The target is a BlaI/MecI/CopY family transcriptional regulator from Actinomycetota, or possibly one domain of it.

Target sequence: MAKKPVLEMKIMDILWDAGTGLTPGEVRDRMGVEHQVAYTTVMTVMVRLLKKGRLARTRRGRAYSYEPTENRAEYVARRMEELLHAAGDRSTALARFLENLSASERHDVRRALDEQ

Starting nanobody (VHH), numbered sequentially along the chain: EVQLQASGGGLVQAGGSLRLSCAASGSFVKIYAMAWYRQSPGKERELVAKSFNGFKTYADSVKGRFTISNDAAKNTVDLQMNSLKPEDTAVYYCNALVSTIDGGEYDVYYVWGQGTQVTVSS

Predicted complex (target, then binder):
Amino acid sequence: MAKKPVLEMKIMDILWDAGTGLTPGEVRDRMGVEHQVAYTTVMTVMVRLLKKGRLARTRRGRAYSYEPTENRAEYVARRMEELLHAAGDRSTALARFLENLSASERHDVRRALDEQ
Amino acid sequence: EVQLQASGGGLVQAGGSLRLSCAASGSFVKIYAMAWYRQSPGKERELVAKSFNGFKTYADSVKGRFTISNDAAKNTVDLQMNSLKPEDTAVYYCNALVSTIDGGEYDVYYVWGQGTQVTVSS
């Protein structure tokens, strides 16, 4: 139960790194030996991600090929927006986030804002 | 199944504007995303703008000039294209990420519309 978010993250990383659709077997094959899980478990989690709209699939022979619906940057940006929207005091939340950026990260944020 | 109908292309002078429209019809459970892609001759199809559950993403080359908007009640997505450049010349394709139930099987997949030509003269 507590391990599903870790497995979802691993599966998404594999799919993002592949750059092409993969079957559940291909995803399982790409997991490291320390993360070997049953085929049916991988398939169950991928179907869950599908129902959340995080994966899309197409028929490839007798199996389904799955691909992410968002690239890694799109997913992260959407999650950041959701968290910020949920903040009661957005100004304080942003200030504390910015306090923990490196100097180079702070520079990148300023540049991105100036280009808007 | 699900069908996408795109319209609004045409010929326009540089600096001009066009509005593309795309409507989804058919049997579906949910539309997760609607998007515009474009393809110039000899180039691969590229994302122009996407609305995923209301979250909007734009290609760097069109930021500030193009605006995507959607009407969930009508299952439409529009692309307002301002300050058009010759480099924007391409075939534009509407795309949707949809879910369906067919024979008790829930599925999520992409559907593509037919292209509409946009030509920007210099």

All structures and binding outcomes here are computed predictions, and none has been checked by experiment.

The first variant combines Y32E, K50Q and F55E, and its predicted affinity sinks far below that of the starting design, which is the reference until a variant beats it. In the reference, Y32 in CDR1 hydrogen-bonds to the backbone of target K51 and rests against K52 and G53. In CDR2, K50 pairs with target E74 and bonds to the T69 backbone, while F55 lies on the target's helical residues A77, R78 and E81. The variant has no reliable bound pose. Lost aromatic packing, a lost salt bridge and added negative charge near target glutamates could all contribute.

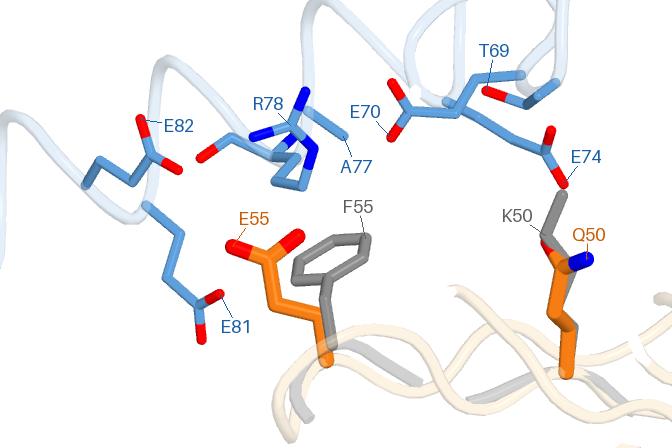
F55E and K50Q overlaid on the reference pose, with old side chains gray, new ones orange and target residues, including T69, E74, R78 and E81, blue. Only one of the repeated predictions is pictured each time, with dashes for its possible hydrogen bonds; the text follows the consensus of the predictions, so the two can differ.

As a result of L97Q, predicted affinity decreases sharply. L97, in CDR3, sits against T69 in a target loop, and with glutamine there the binder cannot be placed with confidence. A polar amide is costly to bury without hydrogen-bond partners, which may explain why it is a poor substitute for leucine.

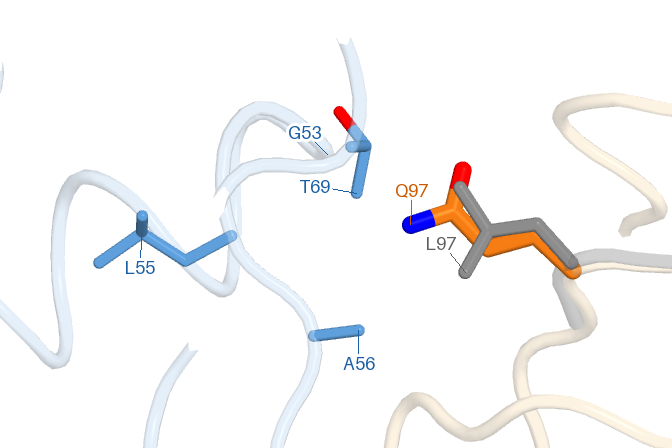
L97Q overlaid on the reference pose, near target G53, L55, A56 and T69.

F55H against the reference: the advantage in predicted binding goes to the reference. The phenyl ring covers target A77, R78 and E81, whereas the histidine variant yields no dependable pose. Histidine keeps a flat ring but is smaller and more polar, so it probably offers this helix less hydrophobic surface.

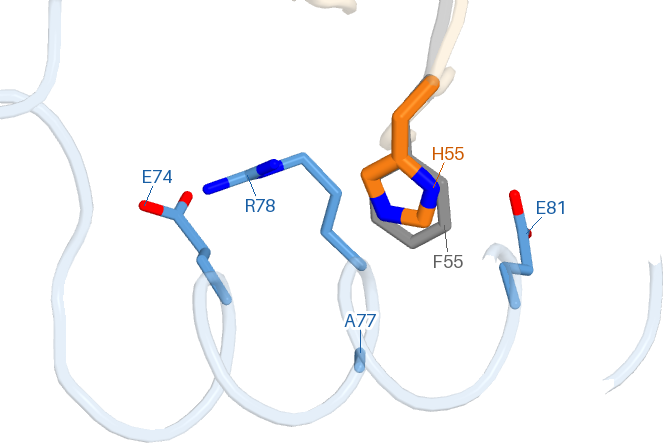
F55H beside target E74, A77, R78 and E81.

Carrying Y110R, the nanobody is predicted to be a weaker binder than the reference. Y110 in CDR3 leans on A56, in a target strand, and the arginine variant's placement is uncertain. An alanine methyl group offers nothing to a positive charge, so an aromatic ring is plausibly the better partner.

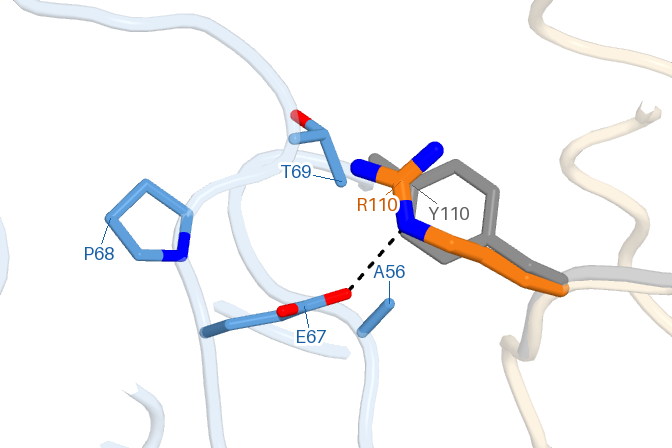
Y110R with target A56, E67, P68 and T69.

If the binder takes on F55R, T57H and Y106W, its complex is expected to form about as readily as before, and the reference stays. R55 still lies against target R78 and E81 and adds salt bridges to E70 and E81, but it gives up A77 and brings a positive charge close to R78. Binder K50 also loses its hydrogen bond to the target T69 backbone. H57 in CDR2 only grazes target E74, as threonine does, and W106 in CDR3 preserves the tyrosine's packing on target K51 and backbone hydrogen bond to R57. The gains and losses may roughly cancel.

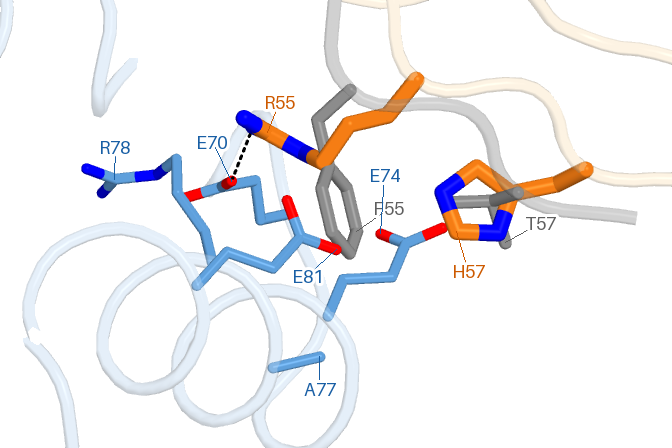
F55R and T57H with target E70, E74, A77, R78 and E81.

The A33I variant's predicted affinity rises above the reference. A33 in CDR1 makes no lasting contact with the target, and isoleucine only just reaches target T69. However, binder L97 now also packs against target G53, which suggests that the larger side chain helps indirectly, perhaps by supporting its neighbours. This variant becomes the reference.

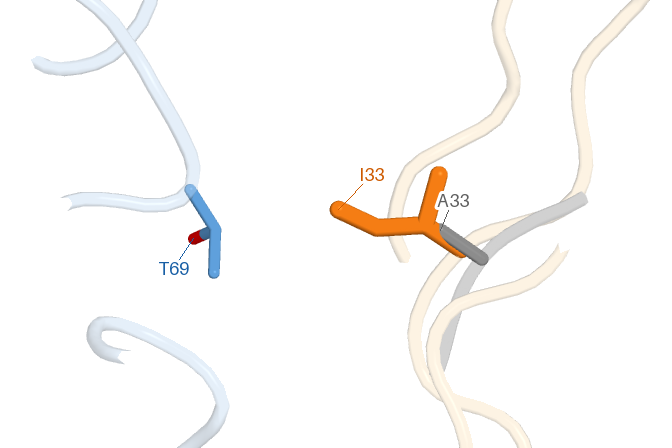
A33I and target T69.

As a result of L97I, computed affinity drops far below the new reference. Leucine here touches both G53 and T69 of the target, while the isoleucine variant has no trustworthy pose. The two side chains match in size and are both hydrophobic, so shape is the likely issue: isoleucine branches closer to the backbone.

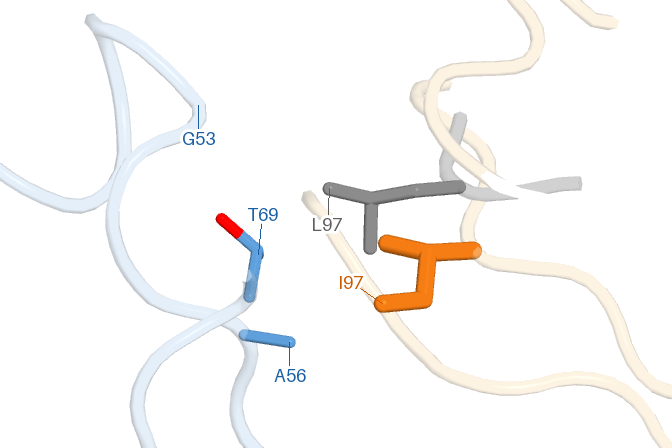
L97I among target G53, A56 and T69.

L97Q, now made alongside I33, against the reference: predicted binding favors the reference by a wide margin. Once again no convincing complex emerges to replace the one in which leucine meets target G53 and T69. Together with L97I, this suggests that the site needs both leucine's nonpolar character and its shape.

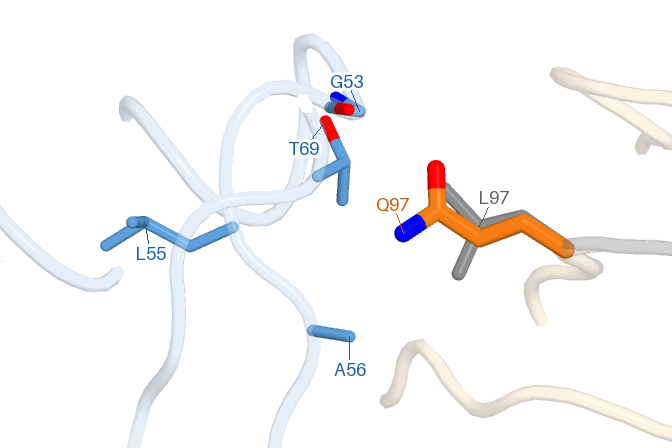
L97Q superimposed on the reference pose, with target G53, L55, A56 and T69.

Carrying E105W, the nanobody is expected to be a far weaker binder than the reference. E105 in CDR3 merely brushes target Y64 in the current reference, and the variant cannot be positioned reliably. So light a contact does not explain the loss. E105 does form a salt bridge with target R57 in the starting design, so its charge may matter more than this pose shows.

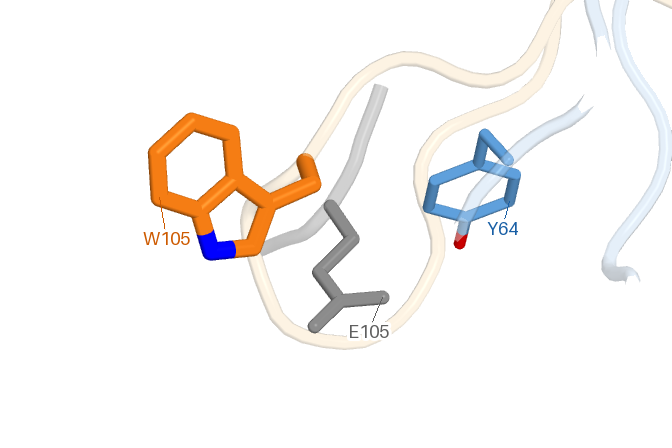
E105W overlaid on the reference pose, next to target Y64.

If the binder undergoes F55Y, its complex is predicted to form less readily. Tyrosine lies on the same target residues as phenylalanine, A77, R78 and E81, so the contacts leave the difference unexplained. One possibility is that the added hydroxyl loses some contact with water without gaining a hydrogen bond.

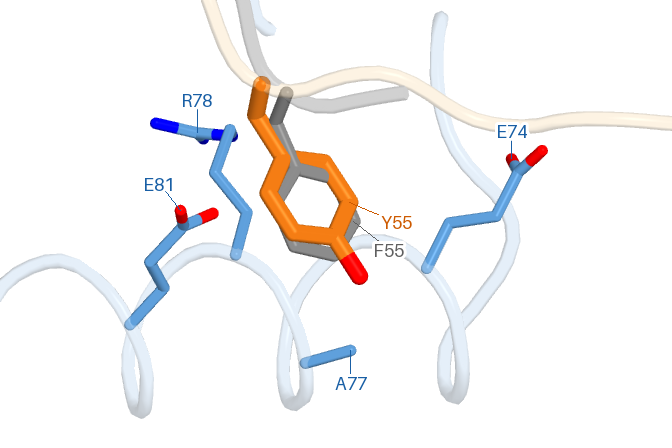
F55Y against target E74, A77, R78 and E81.

With F52L, F55M and Y110F together, modelled affinity sinks far below the reference. F52 in CDR2 normally rests on target E70 and R78, F55 shares R78 with it, and Y110 covers target A56. The variant has no well-defined pose. All the replacements are hydrophobic, so that property alone seems insufficient, although the loss cannot be assigned to any one change.

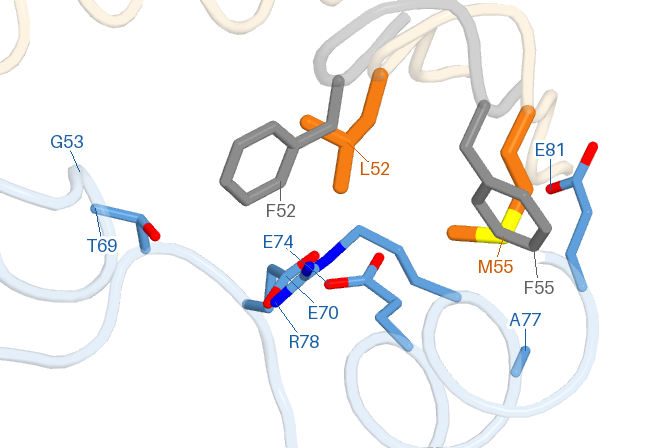
F52L and F55M with target residues including E70, A77, R78 and E81.

As a result of F52I alone, predicted affinity decreases. Isoleucine still reaches target E70 and R78, so no lost partner accounts for it. A flat ring may cover these long side chains better than a branched aliphatic group, and it can also interact favorably with the charged end of an arginine.

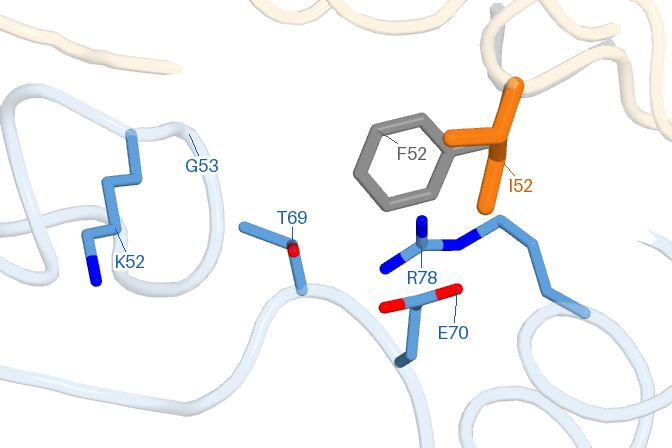
F52I with target K52, G53, T69, E70 and R78.

I33V against the reference: a large advantage to the reference in predicted binding. I33 makes only glancing contact with target T69, yet trimming it by one carbon leaves no credible bound pose. The contacts do not explain this, and neither does size alone, since the starting design has a defined pose with the still smaller alanine.

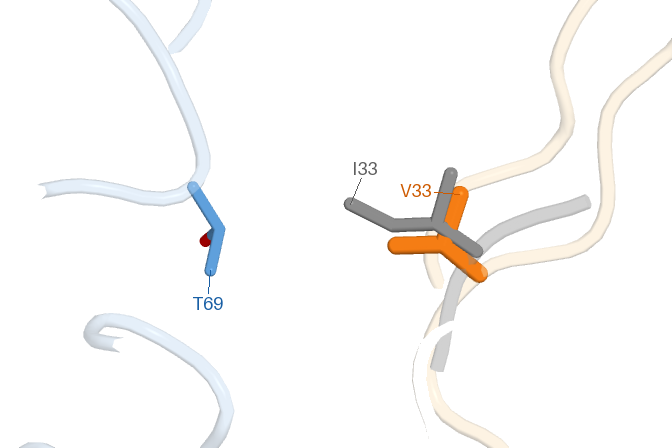
I33V and target T69.

Carrying F55N, the nanobody is modelled as a much weaker binder than the reference. Where phenylalanine spans target A77, R78 and E81, asparagine gives no settled arrangement. It is short and polar, and probably cannot cover the alanine and the hydrocarbon stems of the charged residues, as a ring or a long side chain at least partly can.

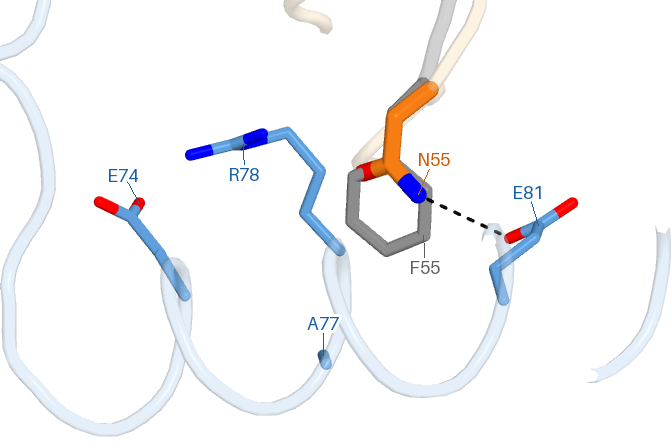
F55N beside target E74, A77, R78 and E81.

If the binder undergoes F52L, F55Y and Y106L, its complex is expected to form far less readily. These changes alter both rings around target R78 and remove the one lying on target K51, and the resulting pose is uncertain. F55Y is already unfavorable alone. The two leucines may add to the cost by providing less flat surface, but neither is tested separately.

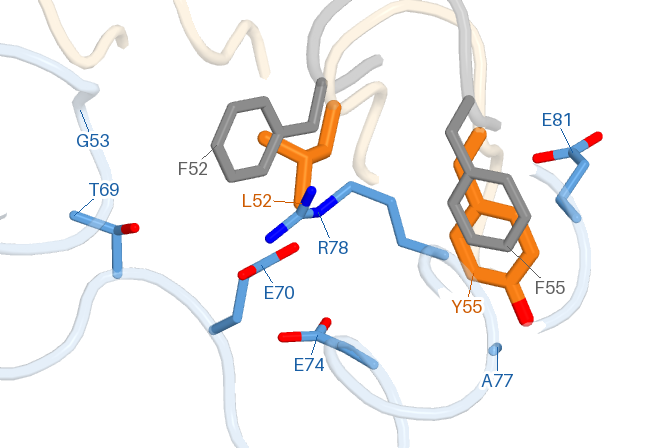
F52L and F55Y with target residues including E70, A77, R78 and E81.

The variant with Y32E, F55H and D107Y has a predicted affinity far below the reference. In the reference, Y32 lies along target K51, K52 and G53 and bonds to the K51 backbone, F55 covers the target helix, and D107 in CDR3 both packs against target R57 and forms a salt bridge with it. No reliable pose remains. F55H hurts by itself, and losing the ring at 32 and the charge at 107 may compound the damage.

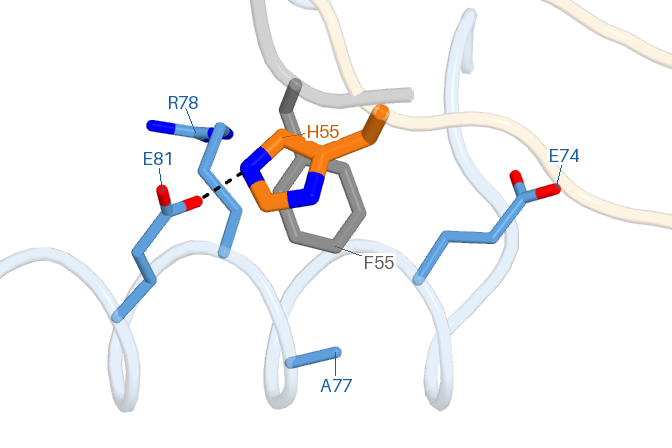
F55H near target E74, A77, R78 and E81.

As a result of Y32F, predicted affinity increases. Removing the hydroxyl gives up the hydrogen bond to the target K51 backbone, and packing on K51 goes too, but the ring stays against target K52 and G53. The gain therefore comes with no new contact. A hydrogen bond helps only if it repays the cost of taking its partners out of water, and this one may not. Y32F joins A33I in the reference.

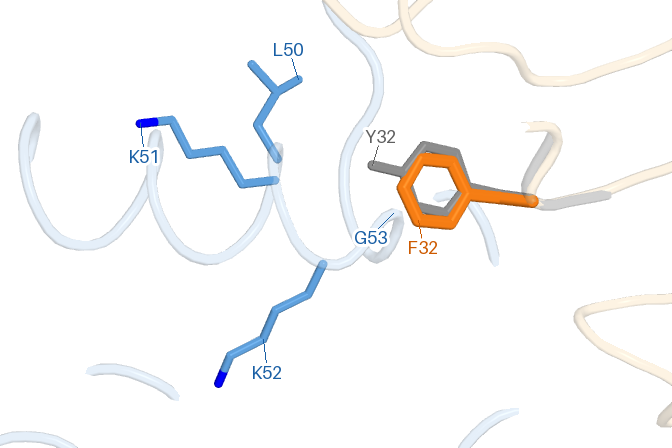
Y32F alongside target L50, K51, K52 and G53.

G54S against the reference: a tie in predicted binding. Neither glycine nor serine at this CDR2 position makes a persistent contact with the target. The loop appears to tolerate a small side chain here, and the reference is unchanged.

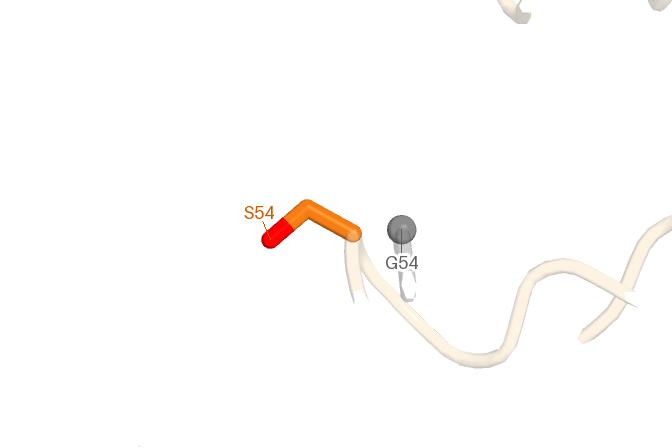
G54S, with no target residue close enough to be drawn.

Carrying G54S, V108T and Y109F, the nanobody is predicted to be a stronger binder than the reference. In CDR3, T108 retains valine's packing on target L50 and its backbone-to-backbone hydrogen bond with target R57, and adds a hydrogen bond to the L50 backbone. Threonine has nearly the shape of valine, so it can supply a hydroxyl without disturbing the fit. F109 skims target A56 and R57, where tyrosine skims only R57, and S54 still has no steady contact. The new hydrogen bond is a plausible source of the gain, but no variant isolates V108T or Y109F. All three changes are kept.

This variant is the best design overall. It differs from the start by Y32F, A33I, G54S, V108T and Y109F and is predicted to bind far better, although confidence in its modelled interface is only moderate.

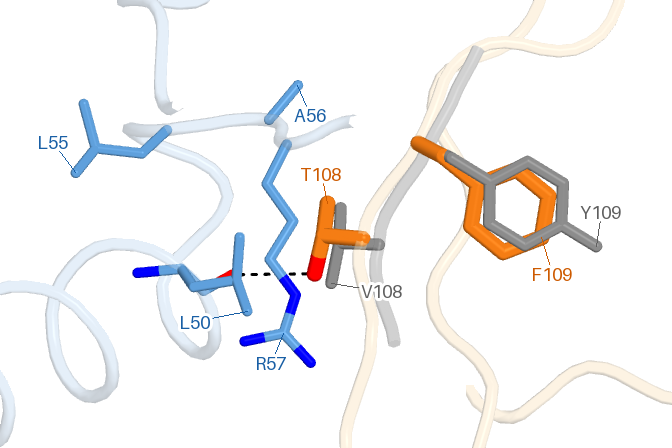
V108T and Y109F with target L50, L55, A56 and R57.

Final sequence: EVQLQASGGGLVQAGGSLRLSCAASGSFVKIFIMAWYRQSPGKERELVAKSFNSFKTYADSVKGRFTISNDAAKNTVDLQMNSLKPEDTAVYYCNALVSTIDGGEYDTFYVWGQGTQVTVSS

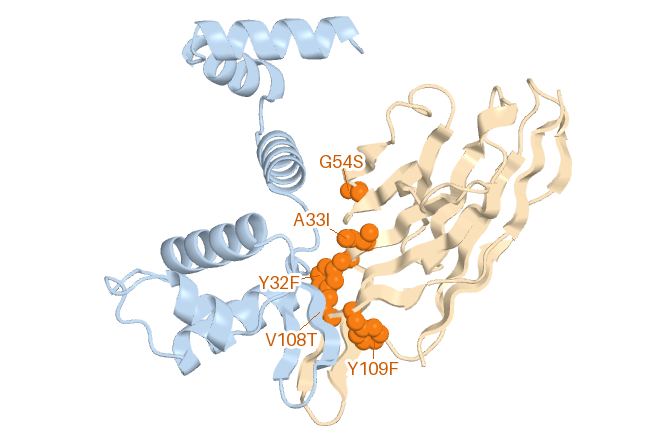
The whole final complex, with the target pale blue, the binder pale orange and the side chains that differ from the start shown as orange spheres.

Against this target, the predictions favor closely fitted nonpolar side chains supported by salt bridges. In CDR2, they favor phenylalanine at both 52 and 55, covering target E70, A77, R78 and E81, with binder K50 paired to target E74. Around target K52, G53 and T69, they favor phenylalanine at binder position 32, isoleucine at 33 and leucine at 97. Along the target strand and the nearby helix, the best design has acidic E105 and D107 facing target R57, aromatic Y106 and Y110 on target K51 and A56, and T108 hydrogen-bonded to the backbones of target L50 and R57.

The predictions argue against histidine, asparagine or tyrosine at binder position 55, glutamine at 97, tryptophan at 105 and arginine at 110. Arginine at 55 only breaks even, and is seen only alongside other changes. Swaps between hydrophobic residues also call for caution, since F52I lowers predicted binding, and L97I and I33V lower it greatly.